# Substitutions in a nanobody against a bacterial winged helix protein

The nanobody covered a short loop and the face of a neighbouring helix on its target, a bacterial winged helix DNA-binding domain-containing protein. This surface combined acidic side chains, accessible backbone and nonpolar patches. All structures and outcomes were computational predictions, not laboratory measurements.

Target sequence: MARELEQTARELQRLDQLLQHRARLGICVLLAGVDRMSFSRLKELLRLTDGNLGAQLRKLEDAGYLSVHKAFIERRPVSWYALTEQGTHALGVHLAGMEMLVKSVERGARGGDG

Starting nanobody: QVQLQESGGGLVQAGGSLRLSCAASGQTSSILSMGWFRQAPGKEREFVALITWITGATYYADSVQGRFTISRDNAETTVYLQMNSLKPEDTAVYYCAARARGAFSVRSLYQYWGQGTQVTVSS

Computed backbone of the complex, before any changes:
Amino acid sequence: MARELEQTARELQRLDQLLQHRARLGICVLLAGVDRMSFSRLKELLRLTDGNLGAQLRKLEDAGYLSVHKAFIERRPVSWYALTEQGTHALGVHLAGMEMLVKSVERGARGGDG
Amino acid sequence: QVQLQESGGGLVQAGGSLRLSCAASGQTSSILSMGWFRQAPGKEREFVALITWITGATYYADSVQGRFTISRDNAETTVYLQMNSLKPEDTAVYYCAARARGAFSVRSLYQYWGQGTQVTVSS
């Protein structure tokens, strides 16, 4: 009992504070499955305002989790975002921490059922 | 589907070097990044190194920074881990892992894993 609660507390402390924010986690998860994604596509998928999305992308960029490449499509500027190597690692650690928390709940539920 | 096969493990004295290889086969054009993890007996699997396929950029765990180098061979879709200045605490089973394009379907970031190769560093 006490040892299991202490383990759960340690797993909570291992979660990435930057990625606990719903929008920032969403951005990184969407980027994890592709080479890159445009600002417009991220906005569409996450249903955020320009300002909110821009602010969250800036926080992730400042932390080194993503990079931006500015290009043109049909002579219009487009910002492309991709996970960096640091962002890829940070997301992996965060998701592993979330998995451990889910297992703690599942273990409690099975013990309650059985 | 991507298959990963590690090789190059073995027994080496402290201070020595080993080079691990991980050959990828199958739908390898889908790979976004590859990495190495290790697991010592009774311990959790831990991150060692990764390489991003698009840029070739690398990232290392603090415990191996400066001693280990991850690299790739695009022609054969093979990733290497050069391990120098080995220490007894580097003793573990080393696993190759790959992250691929597509729907995120696993609980961790990496969808594909090799069988592992044993590295033993004697004092």
């Amino acid at each position: 009992m006490a040892r299991e609660l202490e383990q759960t507390a340690r797993e909570l402390q291992r979660l990435d504070q930057l990625l606990q924010h719903r929008a920032r986690l969403g951005i990184c998860v969407l980027l994890a499955g592709v080479d890159r994604m445009s600002f417009s596509r991220l906005k569409e998928l996450l249903r955020l305002t320009d300002g909110n999305l821009g602010a969250q992308l800036r926080k992730l960029e400042d932390a080194g989790y993503l990079s931006v490449h500015k290009a043109f499509i049909e002579r219009r500027p487009v910002s492309w975002y991709a996970l960096t190597e640091q962002g890829t690692h940070a997301l992996g650690v965060h998701l592993a921490g979330m998995e451990m928390l889910v297992k703690s709940v599942e273990r409690g539920a099975r013990g309650g059922d059985g | 589907q991507v298959q990963l096969q590690e090789s190059g493990g073995g027994l080496v004295q402290a201070g020595g070097s080993l080079r691990l290889s991980c050959a990828a086969s199958g739908q390898t054009s889908s790979i976004l990044s590859m990495g190495w993890f290790r697991q010592a007996p009774g311990k959790e699997r831990e991150f060692v190194a990764l390489i991003t396929w698009i840029t070739g950029a690398t990232y290392y765990a603090d415990s191996v920074q400066g001693r280990f180098t991850i690299s790739r061979d695009n022609a054969e879709t093979t990733v290497y881990l050069q391990m120098n200045s080995l220490k007894p605490e580097d003793t573990a089973v080393y696993y190759c892992a790959a992250r691929a394009r597509g729907a995120f379907s696993v609980r961790s970031l990496y969808q594909y894993w090799g069988q592992g190769t044993q590295v033993t560093v004697s004092s």

Residues were numbered sequentially along each chain, without an antibody numbering scheme. Each step altered the best nanobody so far, termed the parent, and was compared with it.

## Step 1: arginine 101 to glutamate

Arg101, in CDR3, formed a salt bridge with Asp35 in the target's loop. With glutamate, predicted affinity was far below the parent's. The variant could not be placed reliably, probably because attraction to the aspartate had become repulsion.

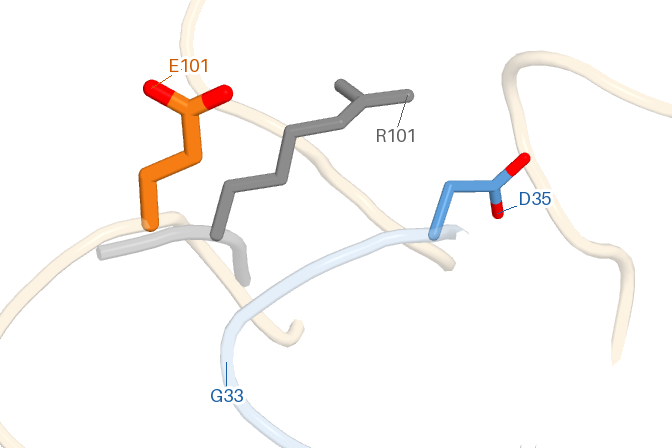
Arginine 101 to glutamate near target Gly33 and Asp35, with the old side chain gray, the new one orange and target residues blue. Throughout, dashed lines are the polar contacts of just the one model drawn; some don't hold up in repeat predictions, and the text doesn't count them.

## Step 2: serine 105 to asparagine

Ser105, in CDR3, had no persistent contact with the target. The asparagine variant was predicted to underperform the parent by a wide margin. No dependable binding arrangement emerged, which the contacts did not explain.

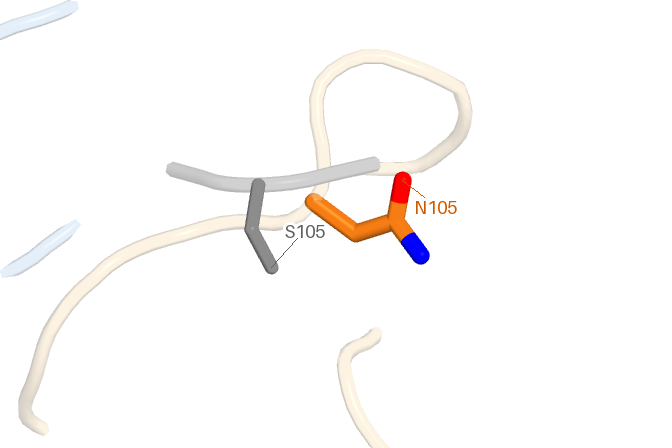
Serine 105 to asparagine, with no target residue close enough to be drawn.

## Step 3: isoleucine 54 to asparagine

Ile54, in CDR2, rested against the target's Asp35. With asparagine, computed binding increased, and the variant became the parent. Asn54 hydrogen-bonded to Asp35, and the binder's Arg99 gained contact with target Thr88. A polar side chain probably suited this charged neighbourhood better than a hydrocarbon.

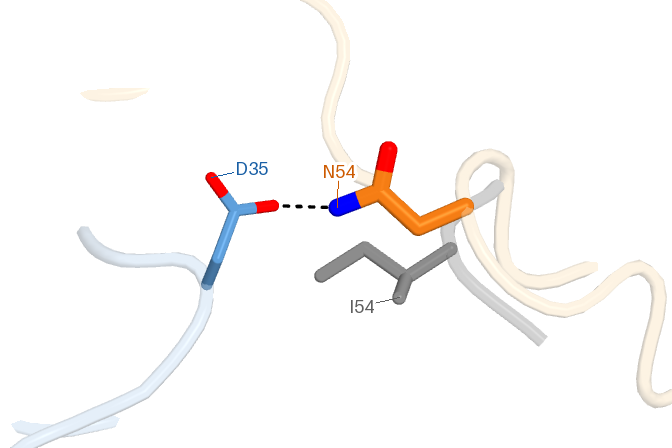
Isoleucine 54 to asparagine, beside target Asp35.

## Step 4: threonine 52 to asparagine

Thr52, in CDR2, only grazed Glu85 on the target's helix. Asparagine was predicted to enhance affinity and was carried forward. Asn52 lay against Glu85 and hydrogen-bonded to it, its amide probably reaching the carboxylate more easily than the shorter threonine. The binder's Leu109 and Tyr110 also gained contacts with target Leu91 and Thr88, respectively.

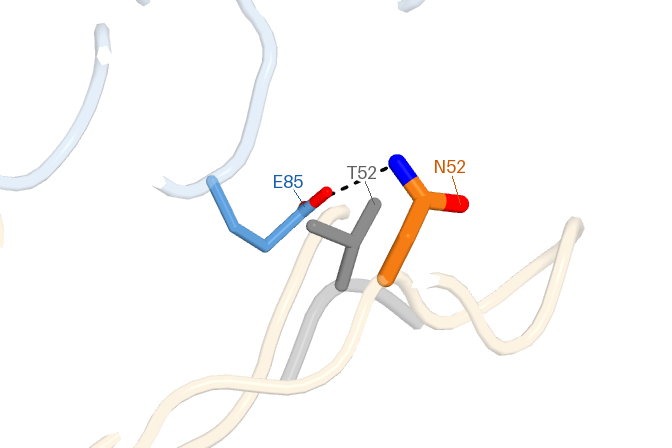
Threonine 52 to asparagine, beside target Glu85.

## Step 5: valine 106 to threonine

Val106, in CDR3, leaned on the target's Leu95. The change to threonine was roughly neutral for predicted binding, and the parent was retained. Thr106 only brushed Leu95, and binder Tyr110 left target Thr88, suggesting that neither contact was critical.

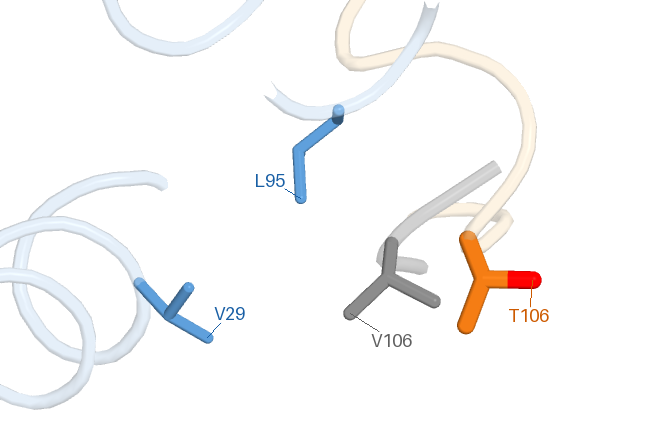
Valine 106 to threonine, with target Val29 and Leu95.

## Step 6: tyrosine 59 to arginine

Tyr59, in CDR2, lay across the target's Glu85, Gln86 and His89. The arginine variant's modelled affinity was much lower than the parent's. Arg59 still touched Glu85 and His89 but formed no salt bridge and lost Gln86, while binder Tyr110 lost target Thr88. A flat ring probably covered this stretch of helix better than a flexible, charged chain.

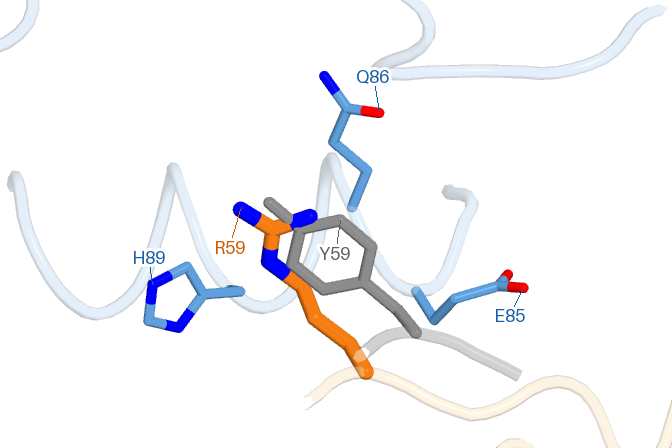
Tyrosine 59 to arginine, with target Glu85, Gln86 and His89.

## Step 7: arginine 99 to tyrosine

Arg99, in CDR3, hydrogen-bonded to the target's Ala32 backbone and to Thr88, which it also rested against. With tyrosine, the binder was predicted to underperform the parent. Tyr99 contacted target Ala32, Gly33 and Thr88 and bonded to the Gly33 backbone, but both original hydrogen bonds disappeared. Binder Ser33 gained a bond to target Glu85, whereas Tyr110 lost its Thr88 contact. Arginine's several hydrogen-bond donors may have suited this site better than a single hydroxyl.

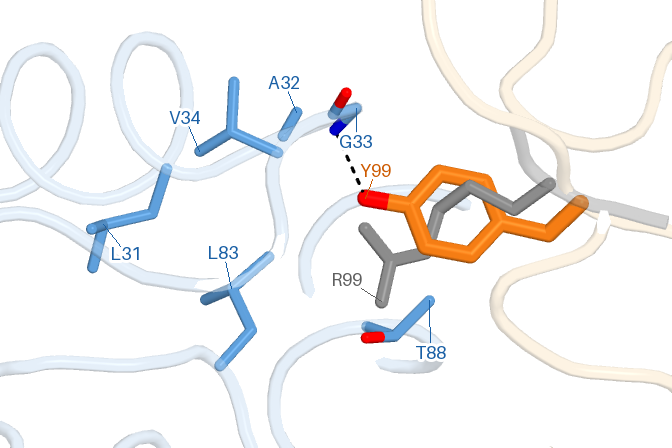
Arginine 99 to tyrosine, with target residues including Ala32, Gly33 and Thr88.

## Step 8: arginine 99 to leucine and leucine 109 to arginine

In CDR3, Arg99 bridged the target's Ala32 and Thr88, while Leu109 sat against Thr88 and Leu91. With both substituted, computed binding decreased sharply. The complex could not be modelled with confidence. Removing hydrogen-bond donors and putting a charge on a largely nonpolar patch were both plausible causes, but they were not separated.

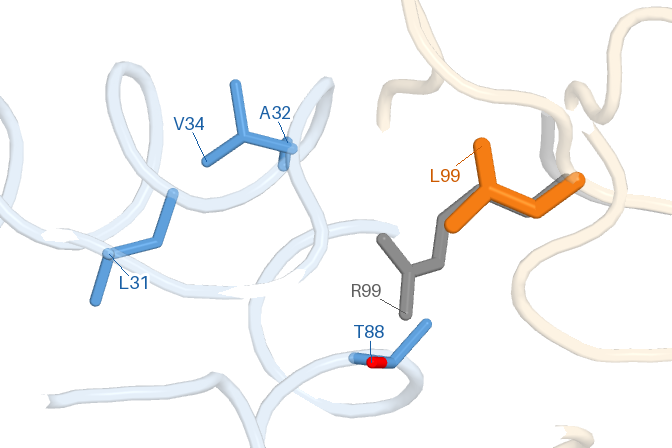
Arginine 99 to leucine, laid onto the parent's pose, with target Leu31, Ala32, Val34 and Thr88.

## Step 9: phenylalanine 104 to leucine

Phe104, in CDR3, contacted the target's Ala32. Leucine was predicted to be about affinity-neutral and was not adopted. Leu104 met target Val29 instead, and binder Arg99 lost its hydrogen bond to target Thr88. One hydrophobic contact apparently stood in for another.

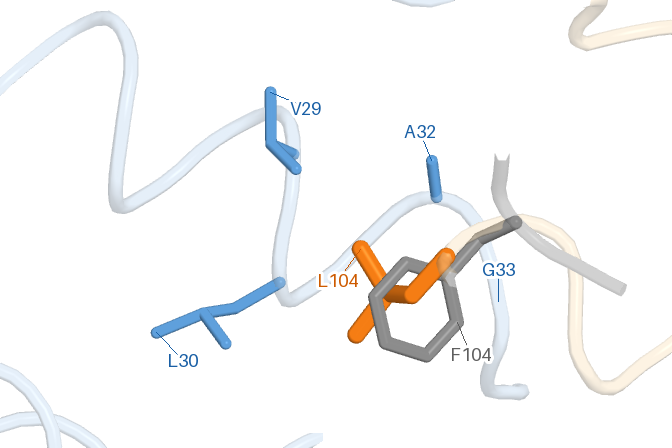
Phenylalanine 104 to leucine, with target Val29, Leu30, Ala32 and Gly33.

## Step 10: asparagine 52 to lysine

Asn52, in CDR2, lay against the target's Glu85 and hydrogen-bonded to it. The change to lysine severely hurt predicted binding. Lys52 still touched Glu85 but bonded to the target's Leu83 backbone instead. Target Thr88 lost its hydrogen bond from binder Arg99 and its contact with Tyr110. Lysine was probably too long here, despite its complementary charge.

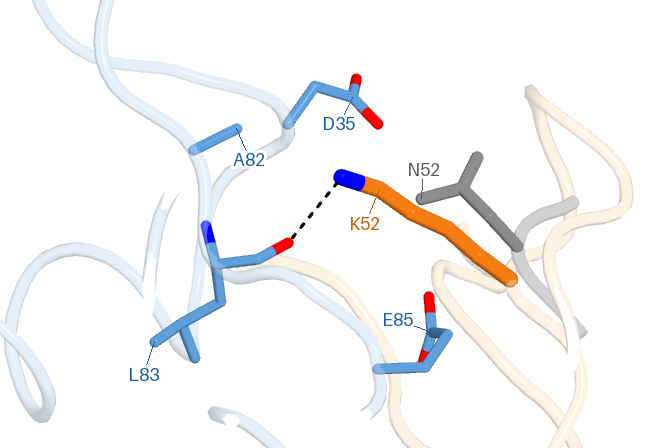
Asparagine 52 to lysine, with target Asp35, Ala82, Leu83 and Glu85.

## Step 11: leucine 50 to glycine

Leu50, in CDR2, nestled against the target's Glu85, Thr88 and His89. With glycine, expected affinity was about the same, and the parent was kept. Gly50 retained only marginal contact with Glu85, whose hydrogen bond from binder Asn52 was replaced by one from Ser33. The contacts did not explain why losing the leucine cost so little.

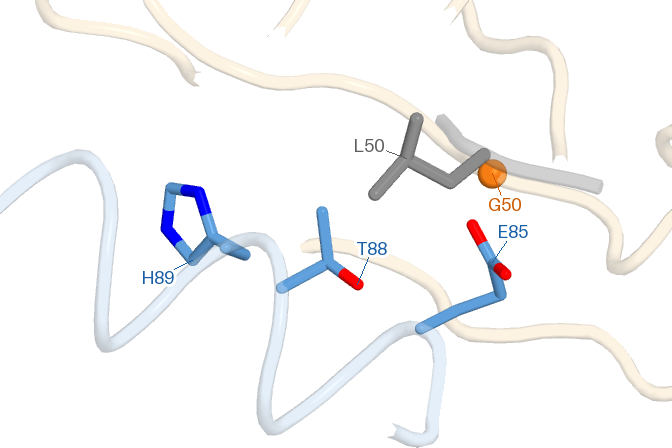
Leucine 50 to glycine, with target Glu85, Thr88 and His89.

## Step 12: serine 33 to glutamine and asparagine 54 to lysine

Ser33, in CDR1, skimmed the target's Glu85 and Thr88, and Asn54, in CDR2, by then only grazed Asp35. The double variant was predicted to outperform the parent and replaced it. Gln33 fitted against Glu85 and Thr88, hydrogen-bonding to both and to the target's Thr84 backbone. Lys54 made no lasting contact. Binder Arg99 left Thr88, settled against target Ala32 and added bonds to the Leu31 and Val34 backbone, while binder Leu32 lost target Gly33. Glutamine's reach offered a plausible explanation, but neither substitution was tested alone.

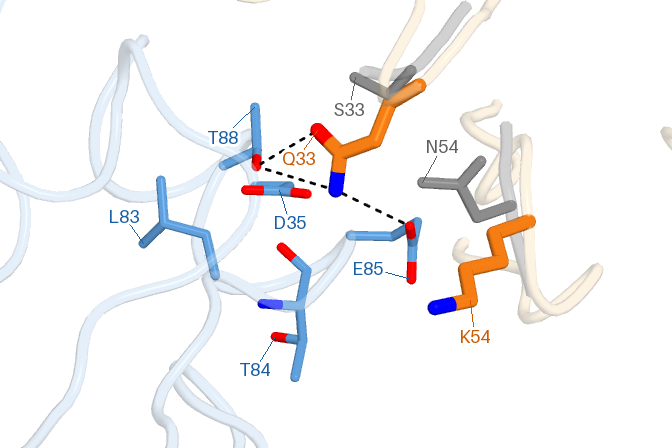
Serine 33 to glutamine and asparagine 54 to lysine, with target Asp35, Thr84, Glu85 and Thr88.

## Step 13: isoleucine 51 to arginine and leucine 109 to asparagine

Ile51, in CDR2, had only slight contact with the target's Glu85, while Leu109, in CDR3, covered Thr88, Leu91 and Gly92. For the pair, computed binding showed a large decrease. No reliable placement was found. Loss of leucine's nonpolar contacts would fit step 8 too, but Arg51 could instead have disturbed the nanobody's fold.

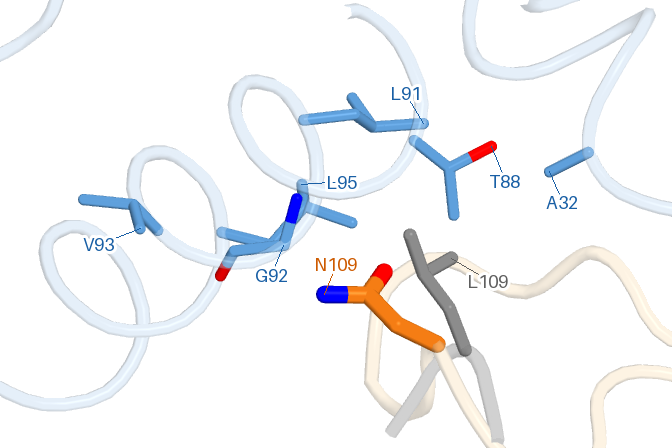
Leucine 109 to asparagine, laid onto the parent's pose, with target residues including Thr88, Leu91 and Gly92.

## Step 14: valine 106 to threonine

In this parent, Val106 of CDR3 merely brushed the target's Leu95. Threonine was predicted to be essentially affinity-neutral and was not retained. Thr106 grazed target Glu99, while binder Gln33 lost its bond to the target's Thr84 backbone and Phe104 left target Gly33. Position 106 appeared peripheral to the interface.

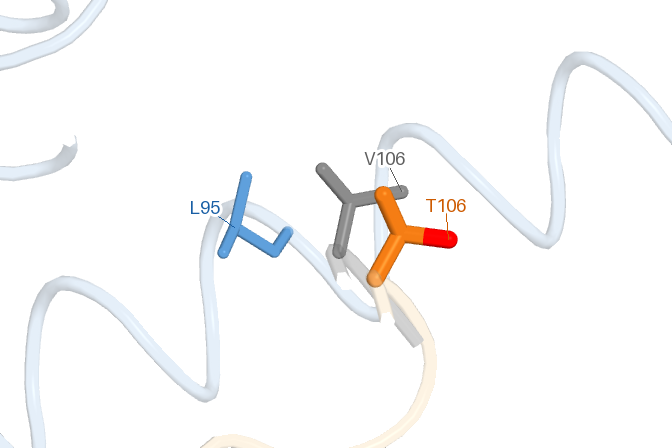
Valine 106 to threonine, near target Leu95.

## Step 15: alanine 57 to serine and valine 106 to threonine

Ala57, in CDR2, and Val106, in CDR3, lightly touched the target's Glu85 and Leu95, respectively. Together, the changes were about neutral for modelled binding, and the parent stood. Ser57 hydrogen-bonded to Glu85, Thr106 stayed at the fringe of Leu95, and binder Lys54 formed a salt bridge with target Asp35. These new pairings may only have replaced interactions with water.

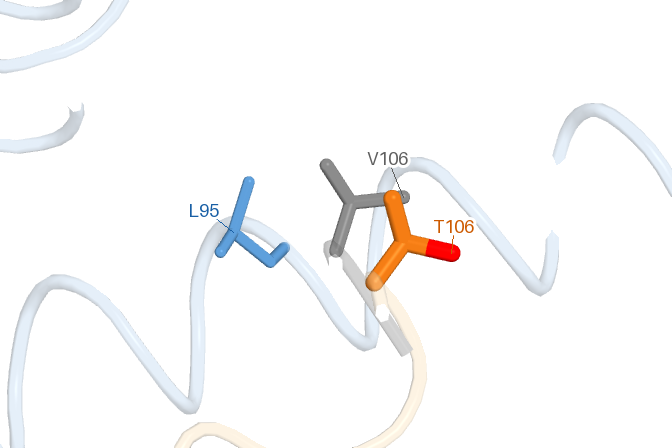
Valine 106 to threonine in the double variant, near target Leu95.

## Step 16: alanine 57 to serine

Ala57, in CDR2, lay at the edge of the target's Glu85. With serine alone, predicted affinity was about equal to that of the parent, which was kept. Ser57 again hydrogen-bonded to Glu85, perhaps adding little because binder Gln33 and Asn52 already engaged that residue.

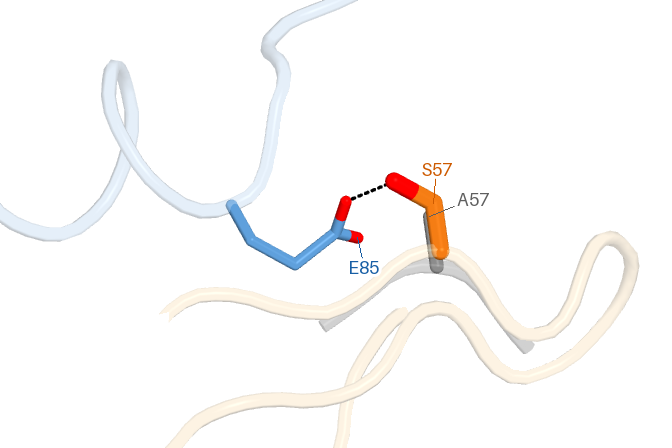
Alanine 57 to serine, beside target Glu85.

## The resulting design and the target's preferences

The best design was the variant from step 12, carrying serine 33 to glutamine, threonine 52 to asparagine and isoleucine 54 to lysine. It was predicted to bind far better than the starting nanobody, and its interface was modelled with confidence.

Final nanobody: QVQLQESGGGLVQAGGSLRLSCAASGQTSSILQMGWFRQAPGKEREFVALINWKTGATYYADSVQGRFTISRDNAETTVYLQMNSLKPEDTAVYYCAARARGAFSVRSLYQYWGQGTQVTVSS

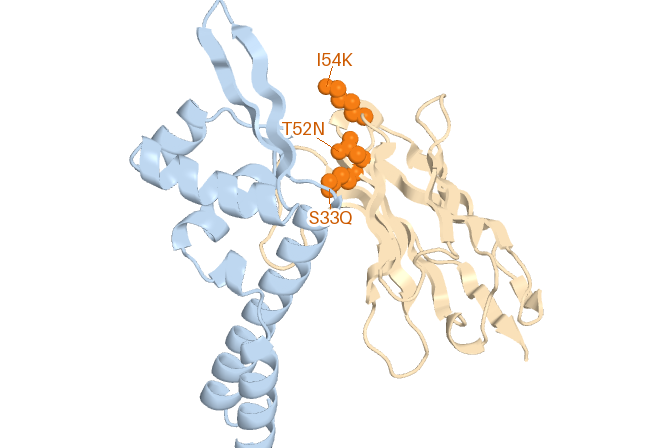
The final complex, with the target pale blue, the binder pale orange and side chains differing from the start as orange spheres.

At the target's loop, the predictions favored arginine at binder position 101, opposite Asp35, and at position 99, donating hydrogen bonds to the backbone of Leu31, Ala32 and Val34. A polar residue appeared preferable to isoleucine at binder position 54.

Along the target's helix, they favored neutral amides around Glu85: the binder's Asn52 and, less certainly, Gln33. The binder's aromatic Tyr59 suited target Glu85, Gln86 and His89. Its nonpolar Leu109 appeared to suit target Thr88, Leu91 and Gly92, although it was only replaced in double variants. Binder positions 50, 57, 104 and 106 tolerated the substitutions tried, without gain.

The predictions argued against an acidic residue facing the target's Asp35, tyrosine at binder position 99 and, for unclear reasons, asparagine at 105. They also disfavored lysine at binder position 52 and arginine at 59, so proximity to the target's Glu85 was not reason enough to introduce a long, positively charged side chain.